# Side-chain changes in a nanobody against NapF

The target is the ferredoxin-type protein NapF from Pseudomonadota: MTSEPDLSRRRWLKGGLAPTRPENTLPWAKDWPSFTDGCTRCGDCQRACPERIIIAGDGGFPVLDFGRGECTFCGRCADACPEPLFAPRQEAPWHQLAEFGPACLAIGGVHCRSCEDSCEPQAIRFRPQLGAVARPELDAERCTGCGACVAGCPAGAIKILSQEQA

The starting nanobody, numbered like the target sequentially along its chain, is: QVQLVESGGGLVQAGGSLRLSCAASGFTIRHMPMYWYRQAPGKEREWVAAISGADSTTEYADSVKGRFTISRDNAKNTVYLQMNSLKPEDTAVYYCYVNIRREYWGQGTQVTVSA

Modelled complex:
């Protein structure tokens, strides 16, 4: 017996009434249900982004694609939105961190420091290992979640993942 | 570690000027919205000025509009608050602030404006 408490909720979400939350929502965006409830899919935030990292995702809702570049936290996407879908800028833009996957060249034993070079906050460092290639480590205190390391990774090994507190 | 260190406070007569500095370390200010707050004795901390990320748009509390200017120097990783036409009501400890994934405050710098 599975302890799935709400199969109807899963079907409802897959039924297309509201798309699944994307991994990377806009900075300062309110929670996904509130955002999709109020978003008119007008595209104003996309046109306002000087880094051109906002794209139309599932259902026409805006999402971030860090393969195109980084977030500079300028707030123009929130300023362009005519709906009350964004938190005040005094709050954190998000709670997301870089994560290194198994495709990472350094984890696979090949020298590589590209993500360290891309990380202006200096949140990524390579810890020396005796007899092995240095591996990337993230300092969560320094990481802004900006996504600059994603496009710069030659192996496509880095994702920016949400870190929600219970 | 993320740190904010304010400097430039002091004693000044009404009508005078001071420039506060906030030196940041452990992150780059280039793209982060940055803020000045102040706290007068016996009062709650209040917002004073803000500068947005890359486009450097500024905003000010009504009580300081026209007298204070926030700016930044990305090469020095430093935010400034130019305070002109100072009044005794501006007497406070001034704090630099950023929120990345949690709040970070500086230790503050005292500004005292004598009549």
């Amino acid at each position: 017996m599975t302890s799935e408490p709400d199969l109807s909720r899963r079907r409802w979400l897959k039924g297309g009434l509201a798309p699944t939350r994307p991994e990377n929502t806009l900075p300062w965006a309110k929670d996904w249900p509130s955002f999709t409830d109020g978003c008119t899919r007008c595209g104003d935030c996309q046109r306002a982004c000087p880094e051109r990292i906002i794209i139309a995702g599932d259902g026409g809702f805006p999402v971030l694609d860090f393969g195109r570049g980084e977030c500079t936290f300028c707030g123009r996407c929130a300023d362009a939105c005519p709906e009350p879908l964004f938190a005040p800028r005094q709050e954190a833009p998000w709670h997301q961190l870089a994560e290194f996957g198994p495709a990472c060249l350094a984890i696979g034993g090949v020298h590589c420091r590209s993500c360290e070079d891309s990380c202006e906050p200096q949140a990524i460092r390579f810890r020396p290992q005796l007899g092995a290639v240095a591996r990337p480590e993230l300092d969560a205190e320094r990481c802004t979640g900006c996504g600059a390391c994603v496009a710069g990774c030659p192996a496509g090994a880095i994702k920016i993942l949400s870190q929600e507190q219970a | 570690q993320v740190q904010l260190v304010e400097s430039g406070g002091g004693l000044v007569q009404a009508g005078g000027s001071l420039r506060l500095s906030c030196a940041a370390s452990g992150f780059t200010i280039r793209h982060m919205p940055m803020y000045w707050y102040r706290q007068a004795p016996g009062k709650e901390r209040e917002w004073v000025a803000a500068i947005s990320g890359a486009d450097s748009t500024t905003e000010y509390a009504d009580s300081v509009k026209g007298r204070f200017t926030i700016s930044r120097d990305n090469a020095k990783n430093t935010v400034y608050l130019q305070m002109n036409s100072l009044k005794p009501e501006d007497t406070a400890v001034y704090y630099c602030y950023v929120n990345i994934r949690r709040e970070y405050w500086g230790q503050g710098t005292q500004v005292t404006v004598s009549a």

The site is made almost entirely of target loops. In the nanobody's CDR1, T28 and R30 meet target E120, while H31, M32 and P33 rest against target T72, F73, T144 and W28. In CDR2, D55 forms a salt bridge with target R76, which sits in a helix. Binder Y35, Y97 and N99 hydrogen-bond to the backbone of the target's R89–Q90 segment, and R101 in CDR3 reaches target H95, L97, A140 and C143.

All structures and binding effects here are computed rather than measured, so they may be mistaken. Each step is made from, and compared with, the current lead, meaning the best design so far.

Step 1. G26Y, in CDR1, makes predicted binding much stronger. The glycine only grazes target P121 and R142, whereas the tyrosine lies against R142. An aromatic ring suits arginine's flat, charged head and aliphatic stem, so the gain probably comes from covering a surface that glycine cannot reach. This variant becomes the current lead.

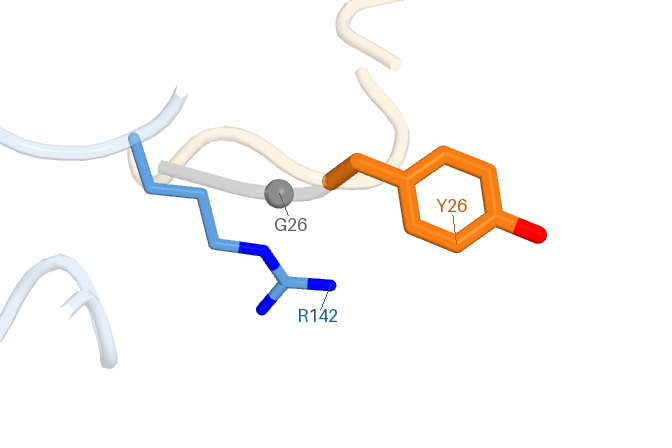
G26Y beside target R142, with the old residue in gray, the new side chain in orange and the target residue in blue. Throughout, dashed lines are the polar contacts of just the one model drawn; some don't hold up in repeat predictions, and the text doesn't count them.

Step 2. With H31Y, also in CDR1, the nanobody is predicted to bind much more weakly. The histidine rests against target T72, but the tyrosine variant cannot be placed reliably, leaving no new contacts to interpret. The larger ring may be hard to accommodate in this particular sequence background. The current lead keeps H31.

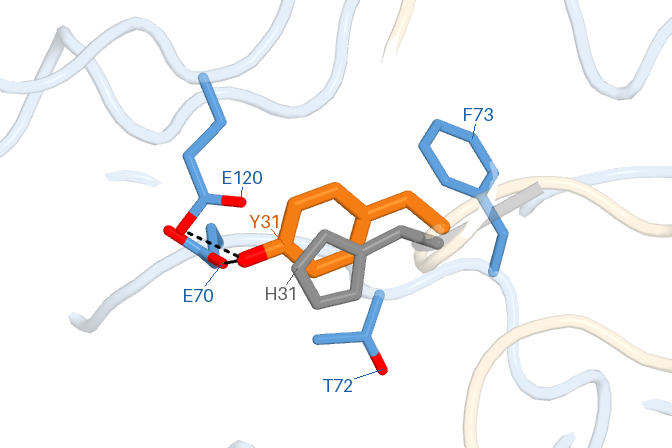
H31Y with target E70, T72, F73 and E120.

Step 3. D55E, in CDR2, is predicted to be harmful. Aspartate's salt bridge with target R76 dwindles to a marginal contact, and binder Y35 no longer leans on target R89. Since the charge is unchanged, the likely problem is reach: an extra methylene carries the carboxylate out of position. D55 stays.

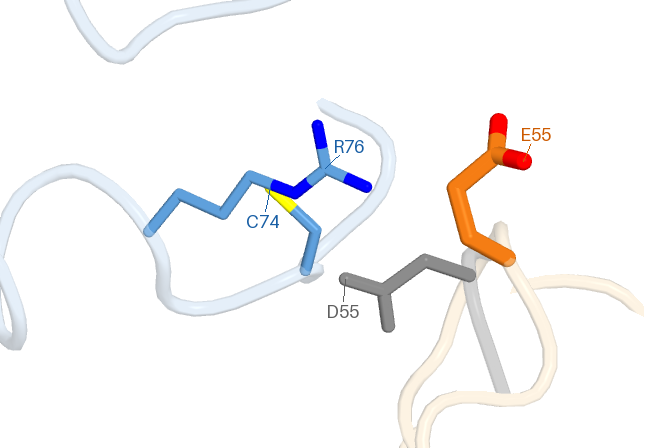
D55E with target C74 and R76.

Step 4. Predicted binding is weaker with T28Y in CDR1. Both residues sit against target E120, but only threonine hydrogen-bonds to its backbone. Binder Y35 also loses its packing against target R89. Tyrosine's hydroxyl lies much farther from the main chain, which probably prevents it from standing in for threonine's. The change is dropped.

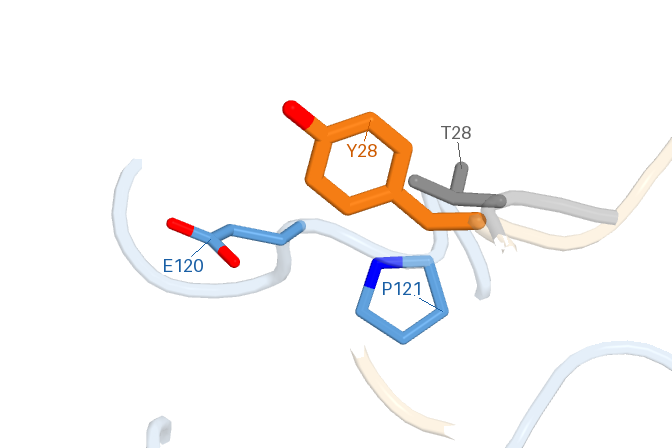
T28Y with target E120 and P121.

Step 5. The CDR1 pair P33V/Y35G is predicted to be very harmful. In the current lead, P33 contacts target W28, while Y35 lies along target R89 and Q90 and hydrogen-bonds to the R89 backbone. The variant has no dependable binding mode and is discarded. Losing either proline's rigidity or tyrosine's ring and hydroxyl could be responsible.

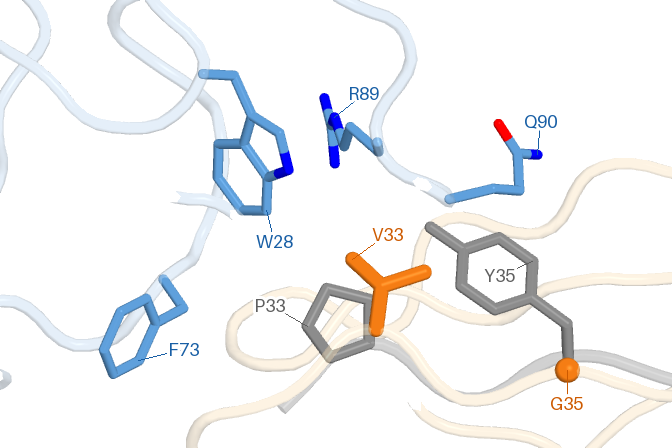
P33V/Y35G with target W28, F73, R89 and Q90.

Step 6. Y104G, in CDR3, gives much weaker predicted binding. The tyrosine only brushes target E141, yet the glycine variant has no well-defined position on the target. The contacts do not explain so large an effect, although glycine may make the loop too flexible. The current lead is unchanged.

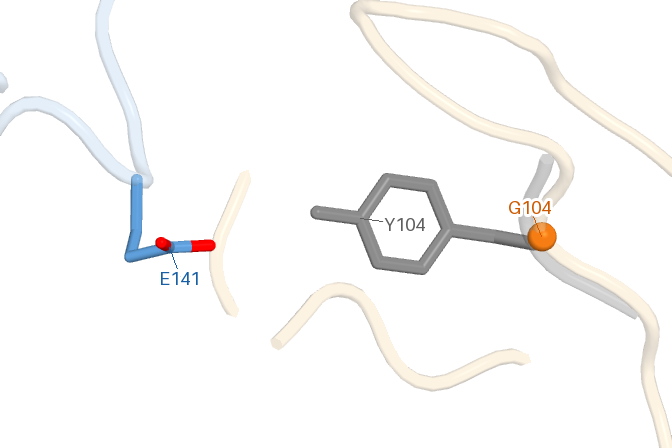
Y104G beside target E141.

Step 7. The CDR3 variant N99Y is predicted to bind far more weakly. Asparagine hydrogen-bonds to the backbone of target Q90 and fits against E91 and A92. With tyrosine, the arrangement of the complex becomes uncertain. A bulky ring probably cannot fit where a short amide approaches the target's main chain, and N99 is retained.

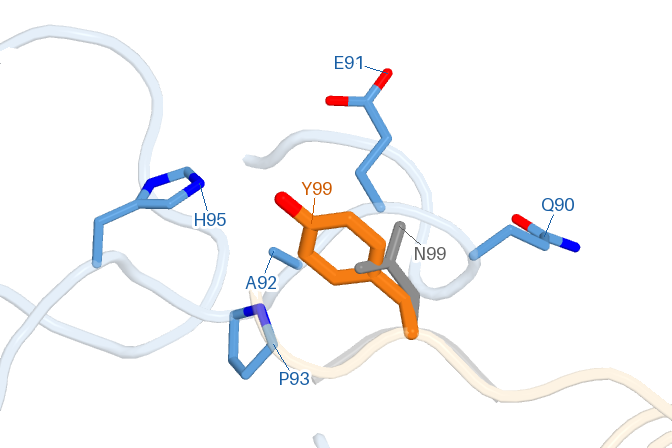
N99Y laid onto the earlier design's pose, with target Q90, E91, A92, P93 and H95.

Step 8. S52M, in CDR2, is predicted to be helpful. Serine just reaches target C74, while methionine makes light contact with target F73, C74, G75 and R89. Its flexible, nonpolar chain may fill spare room between these loops. The gain comes even though binder E59 now lies near the similarly charged target D79. The current lead becomes G26Y/S52M.

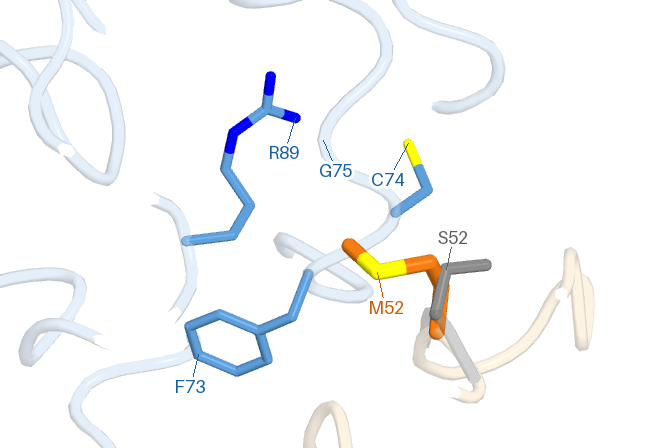
S52M with target F73, C74, G75 and R89.

Step 9. N99E makes predicted binding much weaker. Asparagine's fit against target Q90, E91 and A92 gives way to a complex with no reliable geometry. Glutamate is longer, cannot donate a hydrogen bond to a backbone carbonyl and would bring negative charge near target E91. Any of these could matter, and the change is not kept.

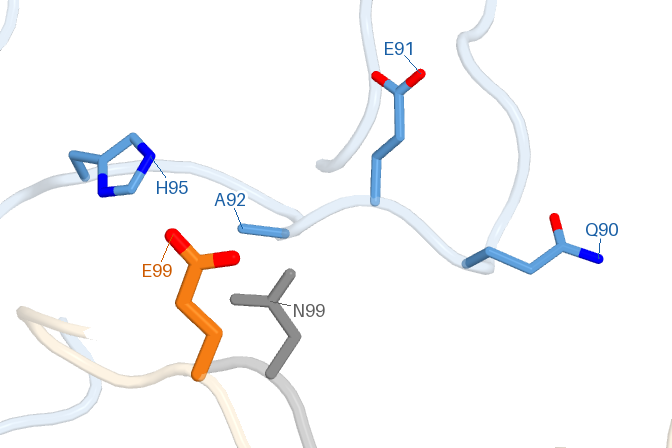
N99E with target Q90, E91, A92 and H95.

Step 10. Y35R/R101K, spanning CDR1 and CDR3, is predicted to be strongly harmful. Y35 hydrogen-bonds to the backbone of target R89 and contacts Q90, while R101 bonds to the backbone of target A140, E141 and C143. No trustworthy placement emerges for the variant, so it is set aside. Both changes alter backbone-binding side chains, and their effects cannot be separated.

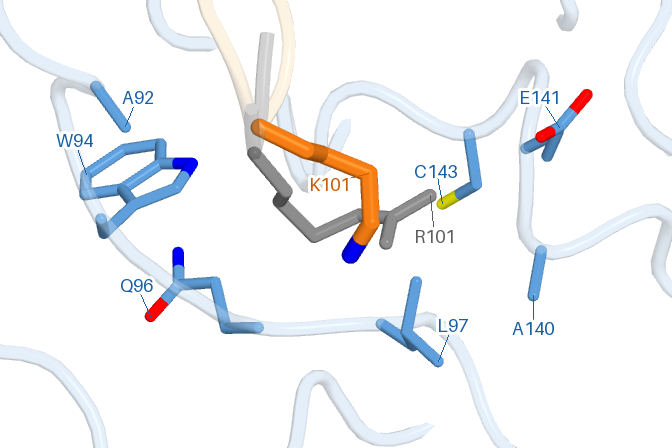
The R101K change of Y35R/R101K, with target A92, W94, L97, A140, E141 and C143.

Step 11. With Y97H/R101K, both in CDR3, predicted binding is far weaker. Histidine loses tyrosine's hydrogen bond to the target Q90 backbone and hardly reaches that residue. Lysine keeps the main-chain bond to target H95 and the bond to A140, but loses those to E141 and C143, plausibly because an amine cannot span the acceptors that a guanidinium can. Elsewhere, binder G53 gains a backbone bond to target F73, and binder M32 leaves target P93. Either change could account for the result, and neither is carried forward.

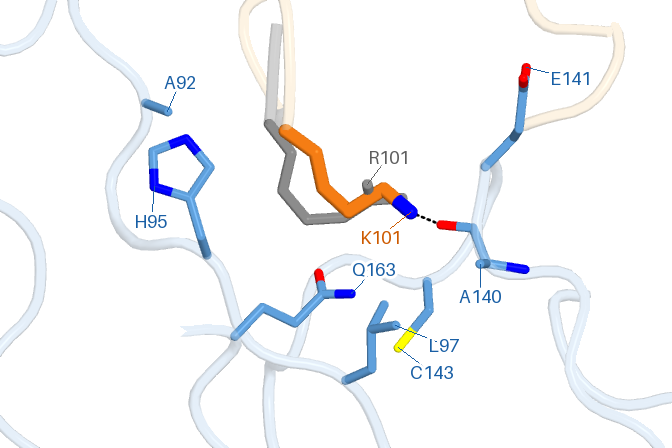
The R101K change of Y97H/R101K, with target H95, L97, A140, E141 and C143.

Step 12. M32Y/R101V is predicted to bind much more weakly. In CDR1, M32 nestles among target F73, P93 and T144, where a rigid ring may fit poorly. Valine, in turn, cannot make arginine's side-chain bonds to the target's A140–C143 loop. The variant's position is too uncertain to tell these explanations apart, and the current lead stands.

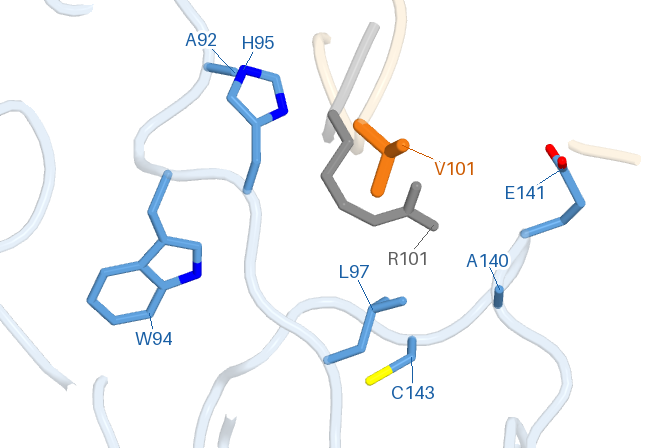
The R101V change of M32Y/R101V, with target H95, L97, A140, E141 and C143.

Step 13. R101F alone is predicted to be very harmful. Phenylalanine preserves the main-chain bond to target H95 and the packing against H95 and L97, and adds contact with target Q163. Binder Y26 also gains a backbone bond to target R142. However, the hydrogen bonds to target A140, E141 and C143 vanish, which suggests that packing cannot replace arginine's polar contacts. R101 stays.

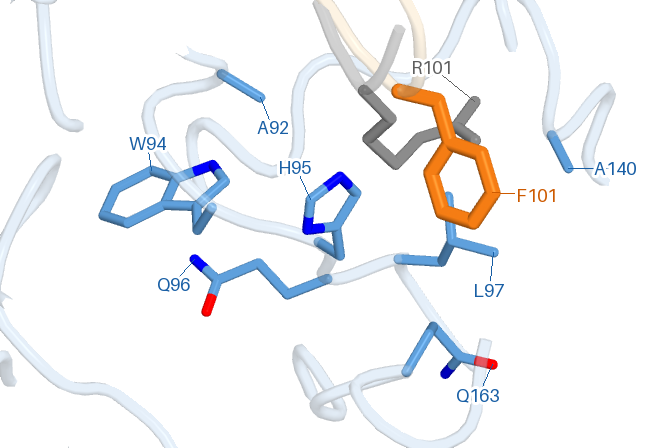
R101F with target H95, L97, A140 and Q163.

Step 14. Y26F is predicted to be harmless, leaving binding about the same. Phenylalanine lies against target R142 as tyrosine does, and binder E59 is no longer close to target D79. The ring, rather than the hydroxyl, therefore seems to supply the benefit at this position. With no clear gain, the current lead keeps Y26.

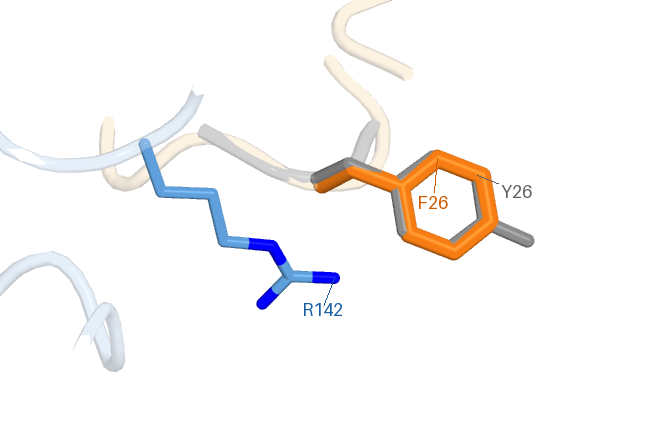
Y26F beside target R142.

Step 15. H31Y/Y104E is predicted to bind more tightly. In the current lead, H31 touches target F73, E120, P121, T144 and C146, hydrogen-bonding to E120 and T144. The new tyrosine rests against target T72 instead. Y104 hydrogen-bonds to target E141, whereas glutamate finds no lasting partner. Binder M32 also loses packing against target P93, as does binder R101 against target H95 and L97, so the contacts do not explain the gain. The contrast with step 2 suggests that H31Y depends on context, with both M52 and E104 now present. The two changes enter the current lead, though neither can be credited alone.

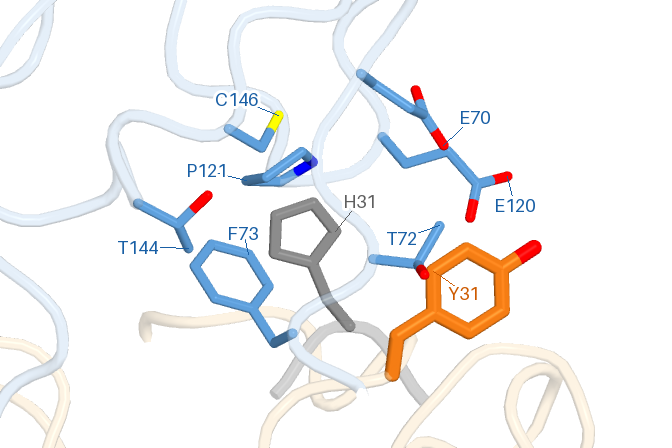
The H31Y change of H31Y/Y104E, with target T72, F73, E120, P121, T144 and C146.

Step 16. Predicted binding is much weaker for G53N/N99K. G53, in CDR2, skims target T72, F73 and C74, and N99 now hydrogen-bonds to the backbone of target Q90 and A92. The variant cannot be positioned with confidence and is dropped. Lysine may be too long to replace the amide, but adding a side chain at binder position 53 could also crowd the interface.

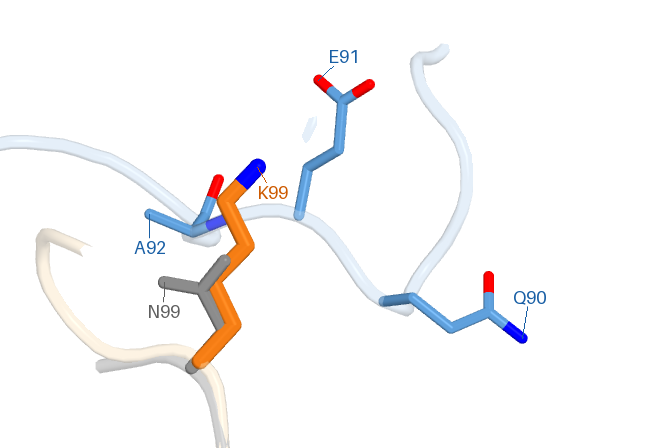
The N99K change of G53N/N99K, laid onto the earlier design's pose, with target Q90, E91 and A92.

Step 17. M32S/N99Q is predicted to be strongly harmful. Serine lacks the nonpolar reach that brings M32 against target F73 and T144. Glutamine keeps the amide that N99 offers to target Q90 and A92, but on a longer stem. Either change could explain why no convincing complex emerges, and the current lead stays as it is.

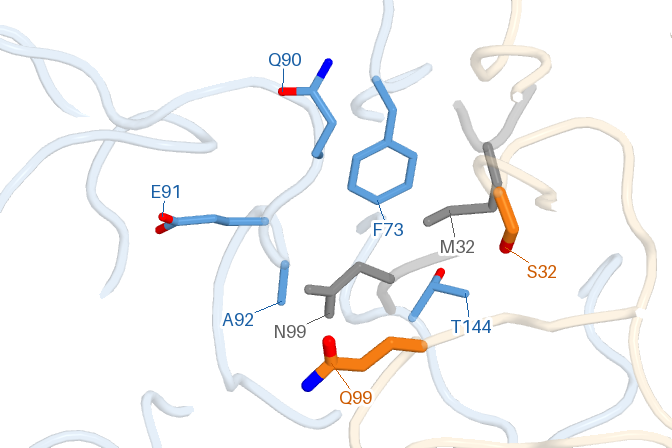
M32S/N99Q with target F73, Q90, E91, A92 and T144.

The best design overall is G26Y/H31Y/S52M/Y104E: QVQLVESGGGLVQAGGSLRLSCAASYFTIRYMPMYWYRQAPGKEREWVAAIMGADSTTEYADSVKGRFTISRDNAKNTVYLQMNSLKPEDTAVYYCYVNIRREEWGQGTQVTVSA

It is predicted to bind much more tightly than the starting nanobody, through a confidently modelled interface. In this complex, binder M52 settles against target C74 and R89, and binder R101 and R102 form salt bridges with target E141.

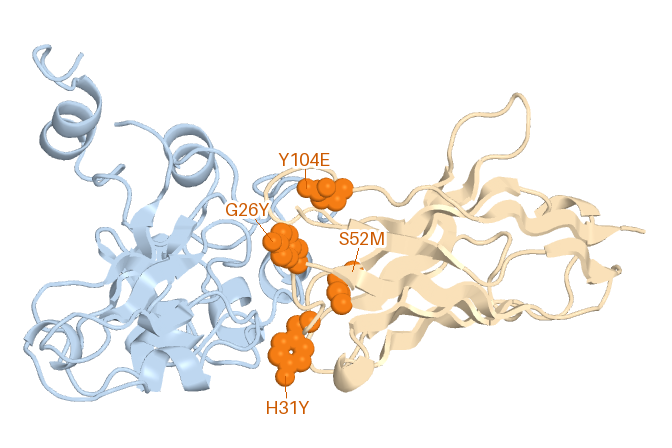
The whole final complex, with the target in pale blue, the binder in pale orange and the side chains of G26Y/H31Y/S52M/Y104E as orange spheres.

Against this target, the predictions favor a binder that hydrogen-bonds to exposed loop backbone with side chains of suitable length. Arginine at binder position 101 serves the target's A140–C143 loop, and asparagine at 99 serves target Q90–A92. Every variant that replaces either has much weaker predicted binding. Tyrosines at binder positions 35 and 97 extend this pattern to target R89 and Q90, although they are changed only in pairs, as are the nonpolar M32 and P33 that cover target F73, T144 and W28.

Around that core, the predictions favor short polar residues on the binder: threonine at 28 beside the R30 salt bridge to target E120, and aspartate at 55 facing target R76. Predicted gains come from adding surface where a small residue makes little contact, with an aromatic ring at 26 against target R142 and methionine at 52 between target C74 and R89. Binder Y31 and E104 are supported only as a pair, in a design that already has M52.

The changes to avoid are glycine at binder position 104, a bulky or charged residue at 99, a large ring at 28, and trading the hydrogen bonds of R101 for hydrophobic contact. Even a conservative swap such as D55E weakens predicted binding, so reach appears to matter here alongside charge.